Editing a nanobody against a bacterial 3'-5' exonuclease

Target, a bacterial 3'-5' exonuclease (possibly one domain of it): MLSTELLTFYRQMAERDLTIVDLETTGFAPPVARAIEISIIKANLQAGLQDQITHLINPGVRVPEQITRLTGISQAMVASADRETEIWPRCWPWLSDGVFTAHNVAFDYGFVKAELKQQGYDWHKASTDQFCTVIFSRLMLPDLPSRSLPKLVEHFGFAVGRSHRAAADTLACWLLAQRLLTEVGETDDADLLERFGKQWLPMREVTQIFGCKQAIAQRKLHQAGLEPRISGRSKTLMYQRAAVERVFWETQGQQTSLF

Starting nanobody, numbered sequentially along the chain: QVQLVESGGGSVQAGGSLRLSCAASGVTFSGSGIGWFRQAPGKQREFVAAIKQSSGKKYYADSVKGRFTITRDNAKNTMYLQMDSLKPEDTAVYYCNAFESVIYEYTKDYWGQGTQVTVSS

Computed backbone of the complex, before any changes:
Amino acid sequence: MLSTELLTFYRQMAERDLTIVDLETTGFAPPVARAIEISIIKANLQAGLQDQITHLINPGVRVPEQITRLTGISQAMVASADRETEIWPRCWPWLSDGVFTAHNVAFDYGFVKAELKQQGYDWHKASTDQFCTVIFSRLMLPDLPSRSLPKLVEHFGFAVGRSHRAAADTLACWLLAQRLLTEVGETDDADLLERFGKQWLPMREVTQIFGCKQAIAQRKLHQAGLEPRISGRSKTLMYQRAAVERVFWETQGQQTSLF
Amino acid sequence: QVQLVESGGGSVQAGGSLRLSCAASGVTFSGSGIGWFRQAPGKQREFVAAIKQSSGKKYYADSVKGRFTITRDNAKNTMYLQMDSLKPEDTAVYYCNAFESVIYEYTKDYWGQGTQVTVSS
């Protein structure tokens, strides 16, 4: 997305009702992996945090020992919890509206969709009704080395507990969204666009902006005198958003002015 | 101590109407999330209707939209489910549900004992 489109999106997001979710799971991918804990917050900037529900879920399958070590959720804990067949119908009215919000929304969205489908609920959210706080934090905090939720909690000094992991992470996600959306509301368009322009983009996002293959996009950037930054061990080519968008608009202007 | 007591169940012919009531003590519906669930023989308990705590917005399962109406009377601490245009597939035990939203804590759900609704063709 172009920075002007992102500005519009997040300005509008500040006016919307949010459904903030965090899950603990038995693995990385549904439907093989199952949810074992869910927390849901309903909130918006005007009213703040309105409601929170948190449920432990018996998935009807064994919890891998490595998941217990990671999450602190034991086989004994889930065995005493209500089954997924009881929990997901209770969550349905909470999930049925609002902007689906999570720290790495693709993960939580995939699990919620799969779990609700197993209970007979045809649940989906359009991309305009999804809000990822990882993506938003990369845009608003381009100079931070990490946008992991624990690092952002430390960076902002959020007071979050540890009594129930999904409940704490859902609250942290809300506090992050609240802090950054409030800053969007307090910051002029020009200053936000300049900040967005500082973001370093991987080539996959660059190609989406240009609407072309990576080799073509990279050639356009090279011809404009731009040199990539190479990130980390992955050796991913990175360009700044401001530079990418300048080249994009110059290309569009050249096409329209040929005559 | 939280108690939820359903009433108004019974037998009715297809196309008929019933009104279920749920009276609460030990919890106030104005401060709680509230809903109706049902369980048909040999099936899992399913969502029917709910009112969100904060917004008062109403939600319905697709199978009952346009036929059922959930309401609350905060002065009487009572929730209602008006069921119109009843079908044989609406035959189930209907449960009143209430819960309290508590930050950082596992949610406490409260359930009534249920009331039988039978719709004959």
């Amino acid at each position: 997305m172009l920075s002007t489109e992102l500005l519009t999106f997040y300005r509008q997001m500040a006016e919307r009702d949010l459904t903030i979710v965090d899950l603990e799971t038995t693995g990385f991918a549904p439907p093989v992996a199952r949810a074992i804990e869910i927390s849901i917050i309903k909130a918006n900037l005007q009213a703040g945090l309105q409601d929170q529900i948190t449920h432990l879920i018996n998935p009807g399958v064994r919890v891998p020992e490595q998941i217990t070590r990671l999450t602190g959720i034991s086989q004994a804990m889930v065995a005493s919890a209500d089954r997924e067949t009881e929990i997901w119908p209770r969550c349905w009215p909470w999930l049925s509206d609002g902007v689906f919000t999570a720290h790495n929304v693709a993960f939580d969205y995939g699990f919620v969709k799969a779990e609700l489908k197993q209970q007979g609920y045809d649940w989906h959210k359009a991309s305009t009704d999804q809000f990822c706080t990882v993506i938003f934090s990369r845009l608003m905090l381009p100079d931070l080395p990490s946008r992991s939720l624990p690092k952002l909690v430390e960076h902002f000094g959020f007071a979050v507990g540890r009594s129930h992991r999904a409940a704490a992470d859902t609250l942290a996600c809300w506090l992050l969204a609240q802090r950054l959306l409030t800053e969007v509301g307090e910051t002029d368009d020009a200053d936000l666009l300049e900040r967005f322009g500082k973001q370093w983009l991987p080539m996959r996002e660059v190609t989406q902006i240009f609407g072309c293959k990576q080799a073509i996009a990279q050639r356009k950037l090279h011809q404009a005198g731009l040199e990539p930054r190479i990130s980390g061990r992955s050796k991913t080519l990175m360009y700044q958003r401001a530079a990418v968008e300048r080249v994009f608009w110059e290309t569009q202007g050249q096409q329209t002015s040929l005559f | 101590q939280v108690q939820l007591v359903e009433s108004g169940g019974g037998s009715v012919q297809a196309g008929g109407s019933l009104r279920l009531s749920c009276a609460a003590s030990g919890v106030t519906f104005s401060g709680s999330g509230i809903g109706w669930f049902r369980q048909a023989p040999g099936k899992q308990r399913e969502f029917v209707a709910a009112i969100k705590q904060s917004s008062g917005k109403k939600y319905y399962a697709d199978s009952v939209k346009g036929r059922f109406t959930i309401t609350r009377d905060n002065a009487k601490n009572t929730m209602y489910l008006q069921m119109d245009s009843l079908k044989p597939e609406d035959t189930a035990v209907y449960y009143c549900n209430a819960f309290e939203s508590v930050i950082y804590e596992y949610t406490k759900d409260y359930w009534g004992q249920g009331t039988q609704v039978t719709v004959s063709s």

All structures and binding changes here are computed predictions, not laboratory observations.

Step 1. Problem: Does V102R, in the binder's CDR3, damage the modelled interface? Solution: No, it is predicted to benefit binding, and this design becomes the parent. V102 only grazes target Q52, whereas R102 forms a backbone-to-backbone hydrogen bond with it. Since that bond involves no side chain, the gain may come from how the loop sits rather than from the added charge.

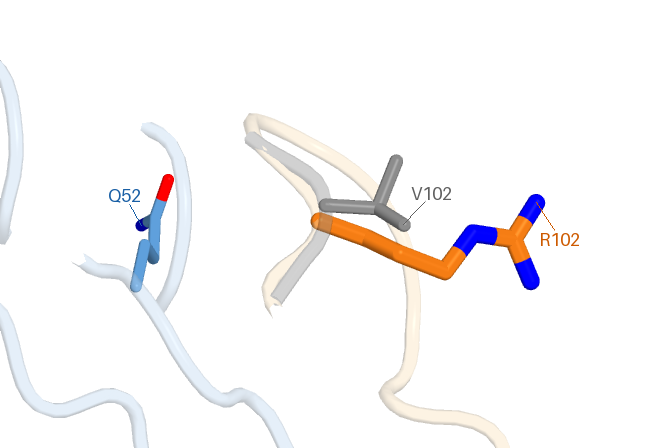
V102R beside target Q52, with the old side chain gray, the new one orange and target residues blue. Only one of the repeated predictions is pictured each time, with dashes for its possible hydrogen bonds; the text counts only contacts that most of the models share.

Step 2. Problem: What happens to predicted binding when CDR3 carries S101G? Solution: It deteriorates. S101 rests against target D51 and hydrogen-bonds to the backbone of target Q52; glycine keeps neither contact. Binder R102 and Y104 also lose their backbone bonds to Q52, and binder I103 leaves target L49, suggesting that serine helps hold this whole stretch in place.

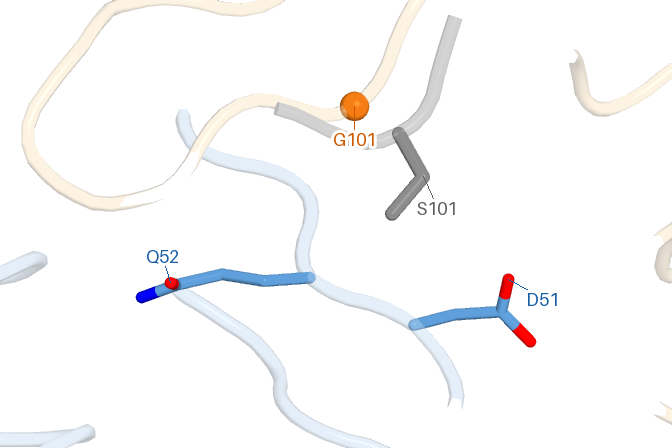
S101G with target D51 and Q52.

Step 3. Problem: Is Y106R, in CDR3, an upgrade over the parent? Solution: No, it is a predicted downgrade. Y106 hydrogen-bonds to target E37 and nestles among E37, T54, H55, L56 and H164. Arginine makes a salt bridge to E37 and a hydrogen bond to H164, but gives up T54 and H55. Charge pairing apparently cannot replace the ring's broad fit.

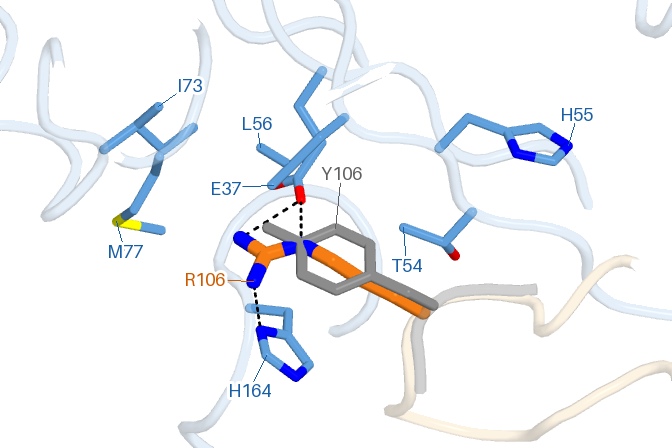
Y106R amid target E37, T54, H55, L56 and H164.

Step 4. Problem: True or false: S54V, in CDR2, costs the binder some predicted binding. Solution: True, the computed binding weakens. S54 hydrogen-bonds to target D51, while valine merely brushes target Q50 and D51. Binder K52 also loses contact with target K42. A branched, nonpolar side chain seems ill suited to this polar patch.

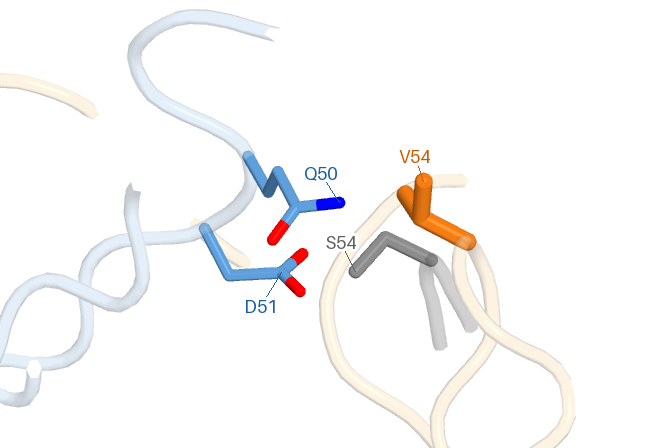
S54V with target Q50 and D51.

Step 5. Problem: Is the effect of S54G on predicted affinity enhancing, neutral or detrimental? Solution: Detrimental. Glycine also forfeits the CDR2 serine's hydrogen bond and hardly reaches target D51. Valine's extra bulk is therefore unlikely to be the whole difficulty at this position.

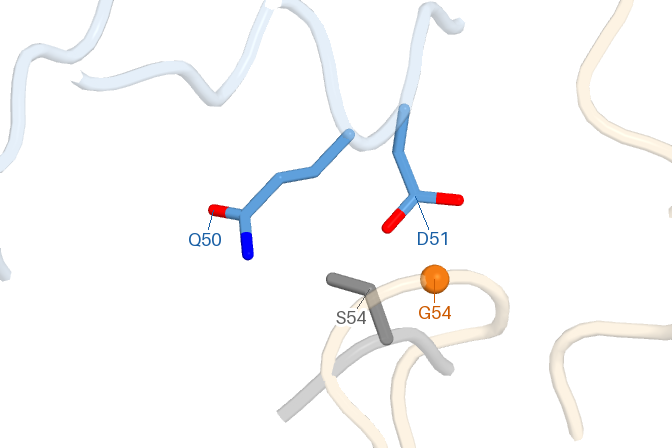
S54G with target Q50 and D51.

Step 6. Problem: If CDR3 carries S101D, does modelled binding get stronger? Solution: No, it is predicted to weaken greatly. Aspartate keeps serine's hydrogen bond to the target's Q52 backbone but puts a negative charge beside target D51. As with glycine, the neighboring binder residues lose their Q52 bonds and L49 contact. Repulsion plausibly explains the heavier penalty.

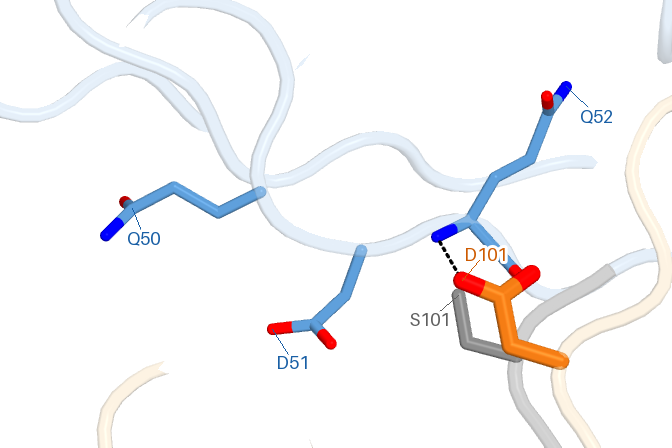
S101D with target Q50, D51 and Q52.

Step 7. Problem: Does Y104L, in CDR3, harm the modelled interface? Solution: No, binding is expected to benefit, and the edit joins V102R in the parent. Tyrosine lies against target V160, G161 and L171, with hydrogen bonds to A159, G161 and S163. Leucine gives up those bonds, keeps the backbone bond to target Q52 and settles against target A167, A168 and L171. This nonpolar helical patch seems to suit a compact aliphatic side chain.

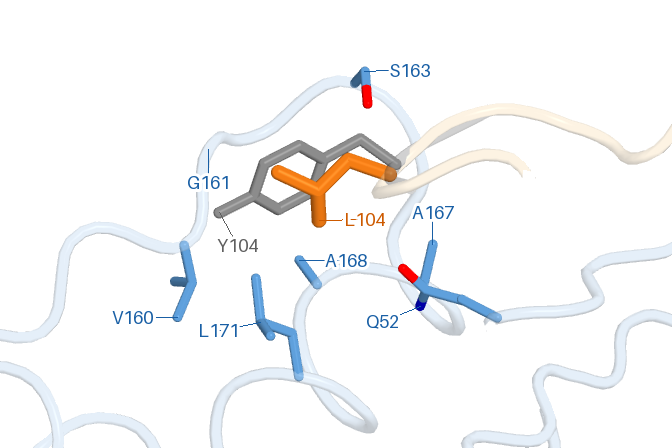
Y104L among target Q52, V160, G161, A167, A168 and L171.

Step 8. Problem: How does predicted binding respond to Y59F in CDR2? Solution: It declines. Y59 lies against target P93 and D97 and hydrogen-bonds to D97. Phenylalanine, lacking the hydroxyl, still touches D97 but loses both the bond and the P93 contact. This step cannot separate the two losses.

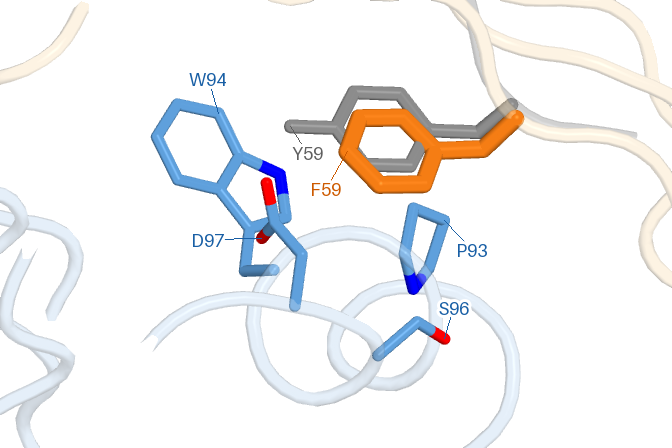
Y59F with target P93, W94, S96 and D97.

Step 9. Problem: Does S54Y, in CDR2, count as an upgrade on the parent? Solution: No, it is computed to be a downgrade. In this parent, S54 only skims target Q50 and D51. Tyrosine presses against both and hydrogen-bonds to the Q50 backbone, so the contacts do not explain the result.

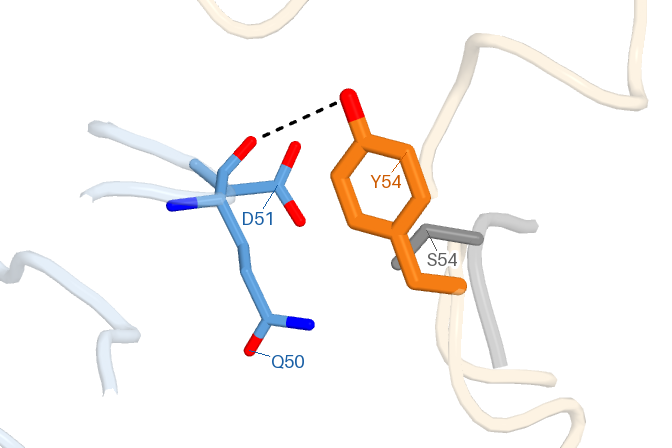
S54Y with target Q50 and D51.

Step 10. Problem: True or false: T107I, in CDR3, sacrifices some modelled binding. Solution: True, a loss is predicted. Isoleucine preserves threonine's packing against target I53 and H55 and its backbone pairing with target T54, but cannot make the side-chain hydrogen bond to T54's backbone. Binder D109 also stops packing against target R90. The missing hydroxyl is a plausible cause.

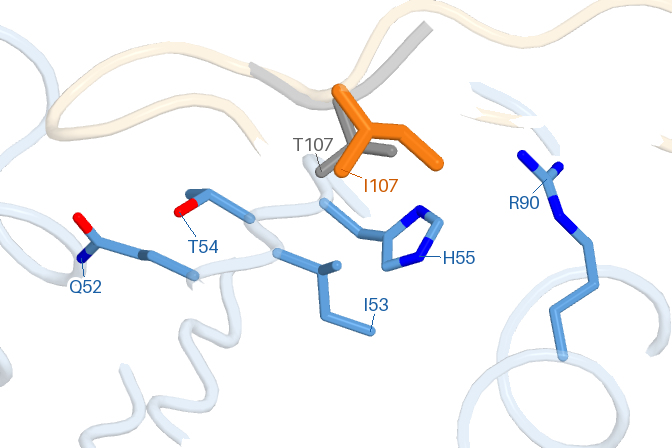
T107I with target I53, T54, H55 and R90.

Step 11. Problem: Classify Y106T, in CDR3, by predicted affinity: enhancing, neutral or detrimental? Solution: Detrimental. Threonine loses tyrosine's bond to target E37 and its surrounding packing, leaving only a faint contact with target T54. Binder L104 also slips off target A167. Threonine appears too short to fill this site.

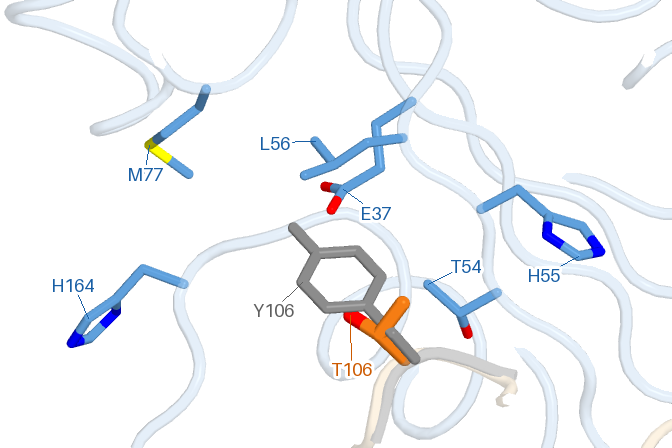
Y106T amid target E37, T54, H55, L56 and H164.

Step 12. Problem: With T107S in CDR3, does computed binding strengthen? Solution: No, it is predicted to stay about the same, and the parent keeps T107. Serine loses contact with target H55 but retains the packing against I53 and both hydrogen bonds to T54. Taken with T107I, this suggests the hydroxyl matters more than the methyl group.

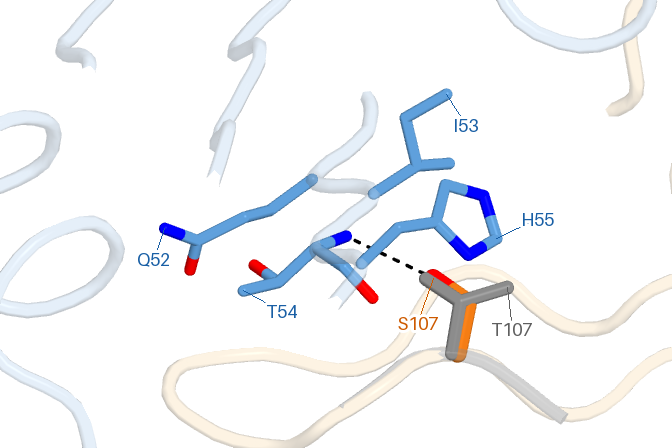
T107S with target Q52, I53, T54 and H55.

Step 13. Problem: Does Y59I, in CDR2, damage the modelled interface? Solution: No, binding is expected to hold, though the parent keeps Y59. Isoleucine leaves target D97 but stays against target P93, and binder K52 gains a hydrogen bond to the P93 backbone. The D97 bond thus looks dispensable. Contact with P93, which phenylalanine lacks, may matter more, or the new bond may compensate.

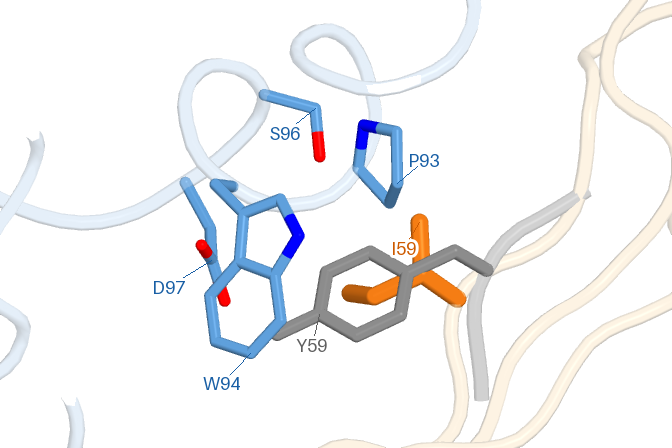
Y59I with target P93, W94, S96 and D97.

Step 14. Problem: What becomes of predicted binding with L104W in CDR3? Solution: It worsens. Tryptophan keeps target L171 but trades A167 and A168 for the target's loop residues V160, G161 and S163, and loses the backbone bond to Q52. Like tyrosine, it may be too large to sit where leucine does.

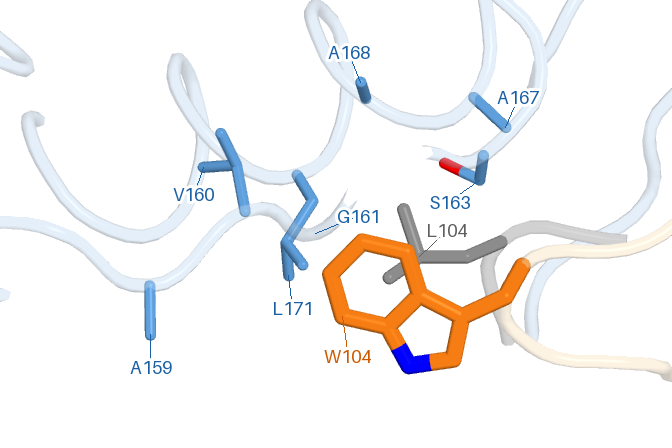
L104W among target V160, G161, S163, A167, A168 and L171.

Step 15. Problem: Is Y106W, in CDR3, an upgrade over the parent? Solution: No, it is modelled as a downgrade. Tryptophan still hydrogen-bonds to target E37 and reaches target M77, but loses tyrosine's packing against E37 and H55. Binder D109 also comes near the like-charged target D82, and binder K52 leaves target W94. The site seems to prefer tyrosine's shape to a larger ring.

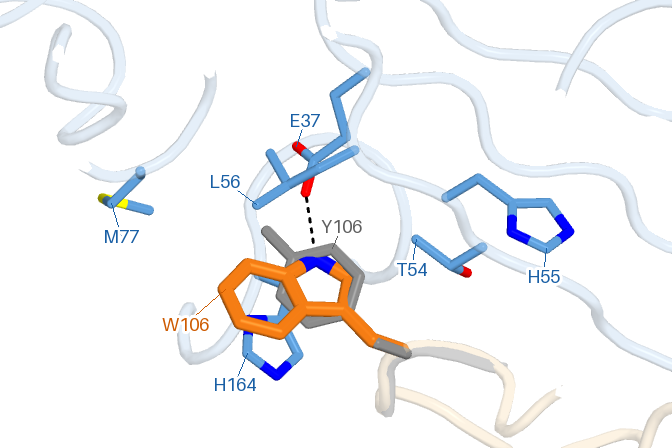
Y106W amid target E37, T54, H55, L56, M77 and H164.

Step 16. Problem: True or false: K52L, in CDR2, costs the binder some predicted binding. Solution: False; it is predicted to gain binding, and the edit is kept. Both side chains lie against target W94, but leucine offers the ring an uncharged, nonpolar partner. Binder S54 gains a hydrogen bond to the target's Q50 backbone, and the backbones of binder S54 and S55 bond to target D51. Binder S101 loses its D51 packing and its bond to target Q52. Better seating of CDR2 may outweigh those losses.

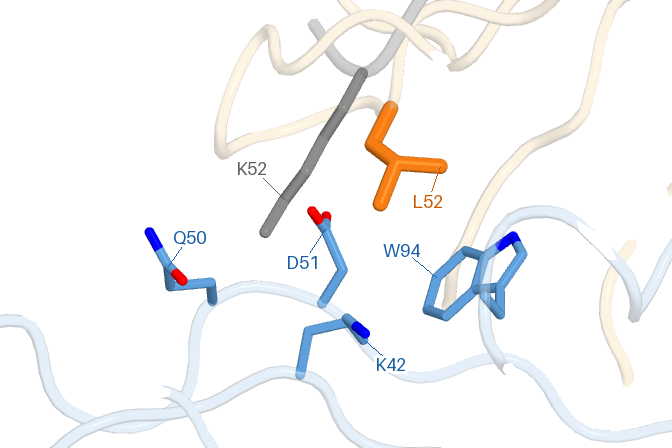
K52L with target K42, Q50, D51 and W94.

The best design carries K52L/V102R/Y104L and is predicted to bind far better than the starting nanobody, with a confidently modelled interface.

Final sequence: QVQLVESGGGSVQAGGSLRLSCAASGVTFSGSGIGWFRQAPGKQREFVAAILQSSGKKYYADSVKGRFTITRDNAKNTMYLQMDSLKPEDTAVYYCNAFESRILEYTKDYWGQGTQVTVSS

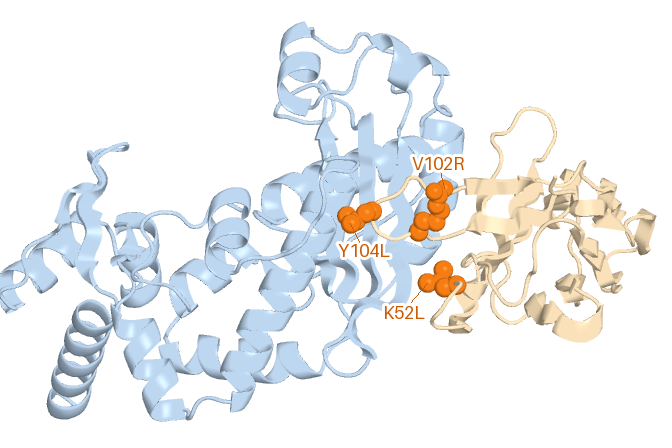
The final complex, with the target pale blue, the binder pale orange and the K52L/V102R/Y104L side chains as orange spheres.

The predictions favor a binder whose CDR3 backbone pairs with the target strand at Q52 and T54. Within that loop they favor serine at 101, arginine over valine at 102, leucine at 104 against target A167, A168 and L171, tyrosine at 106 reaching target E37, and a small hydroxyl-bearing residue at 107. In CDR2 they favor leucine at 52 against target W94, serine at 54 beside target D51, and tyrosine or isoleucine at 59 against target P93.

Other contacts are present but untested: the binder's framework residues F37, F47 and W111 cover target P89, R90, W92 and P93, while binder R45, K57 and D109 form salt bridges with target E86, D97 and R90, respectively.

The predictions disfavor, above all, aspartate at binder position 101 next to target D51. They also argue against glycine at 101, valine, glycine or tyrosine at 54, phenylalanine at 59, large aromatics at 104, arginine, threonine or tryptophan at 106, and isoleucine at 107.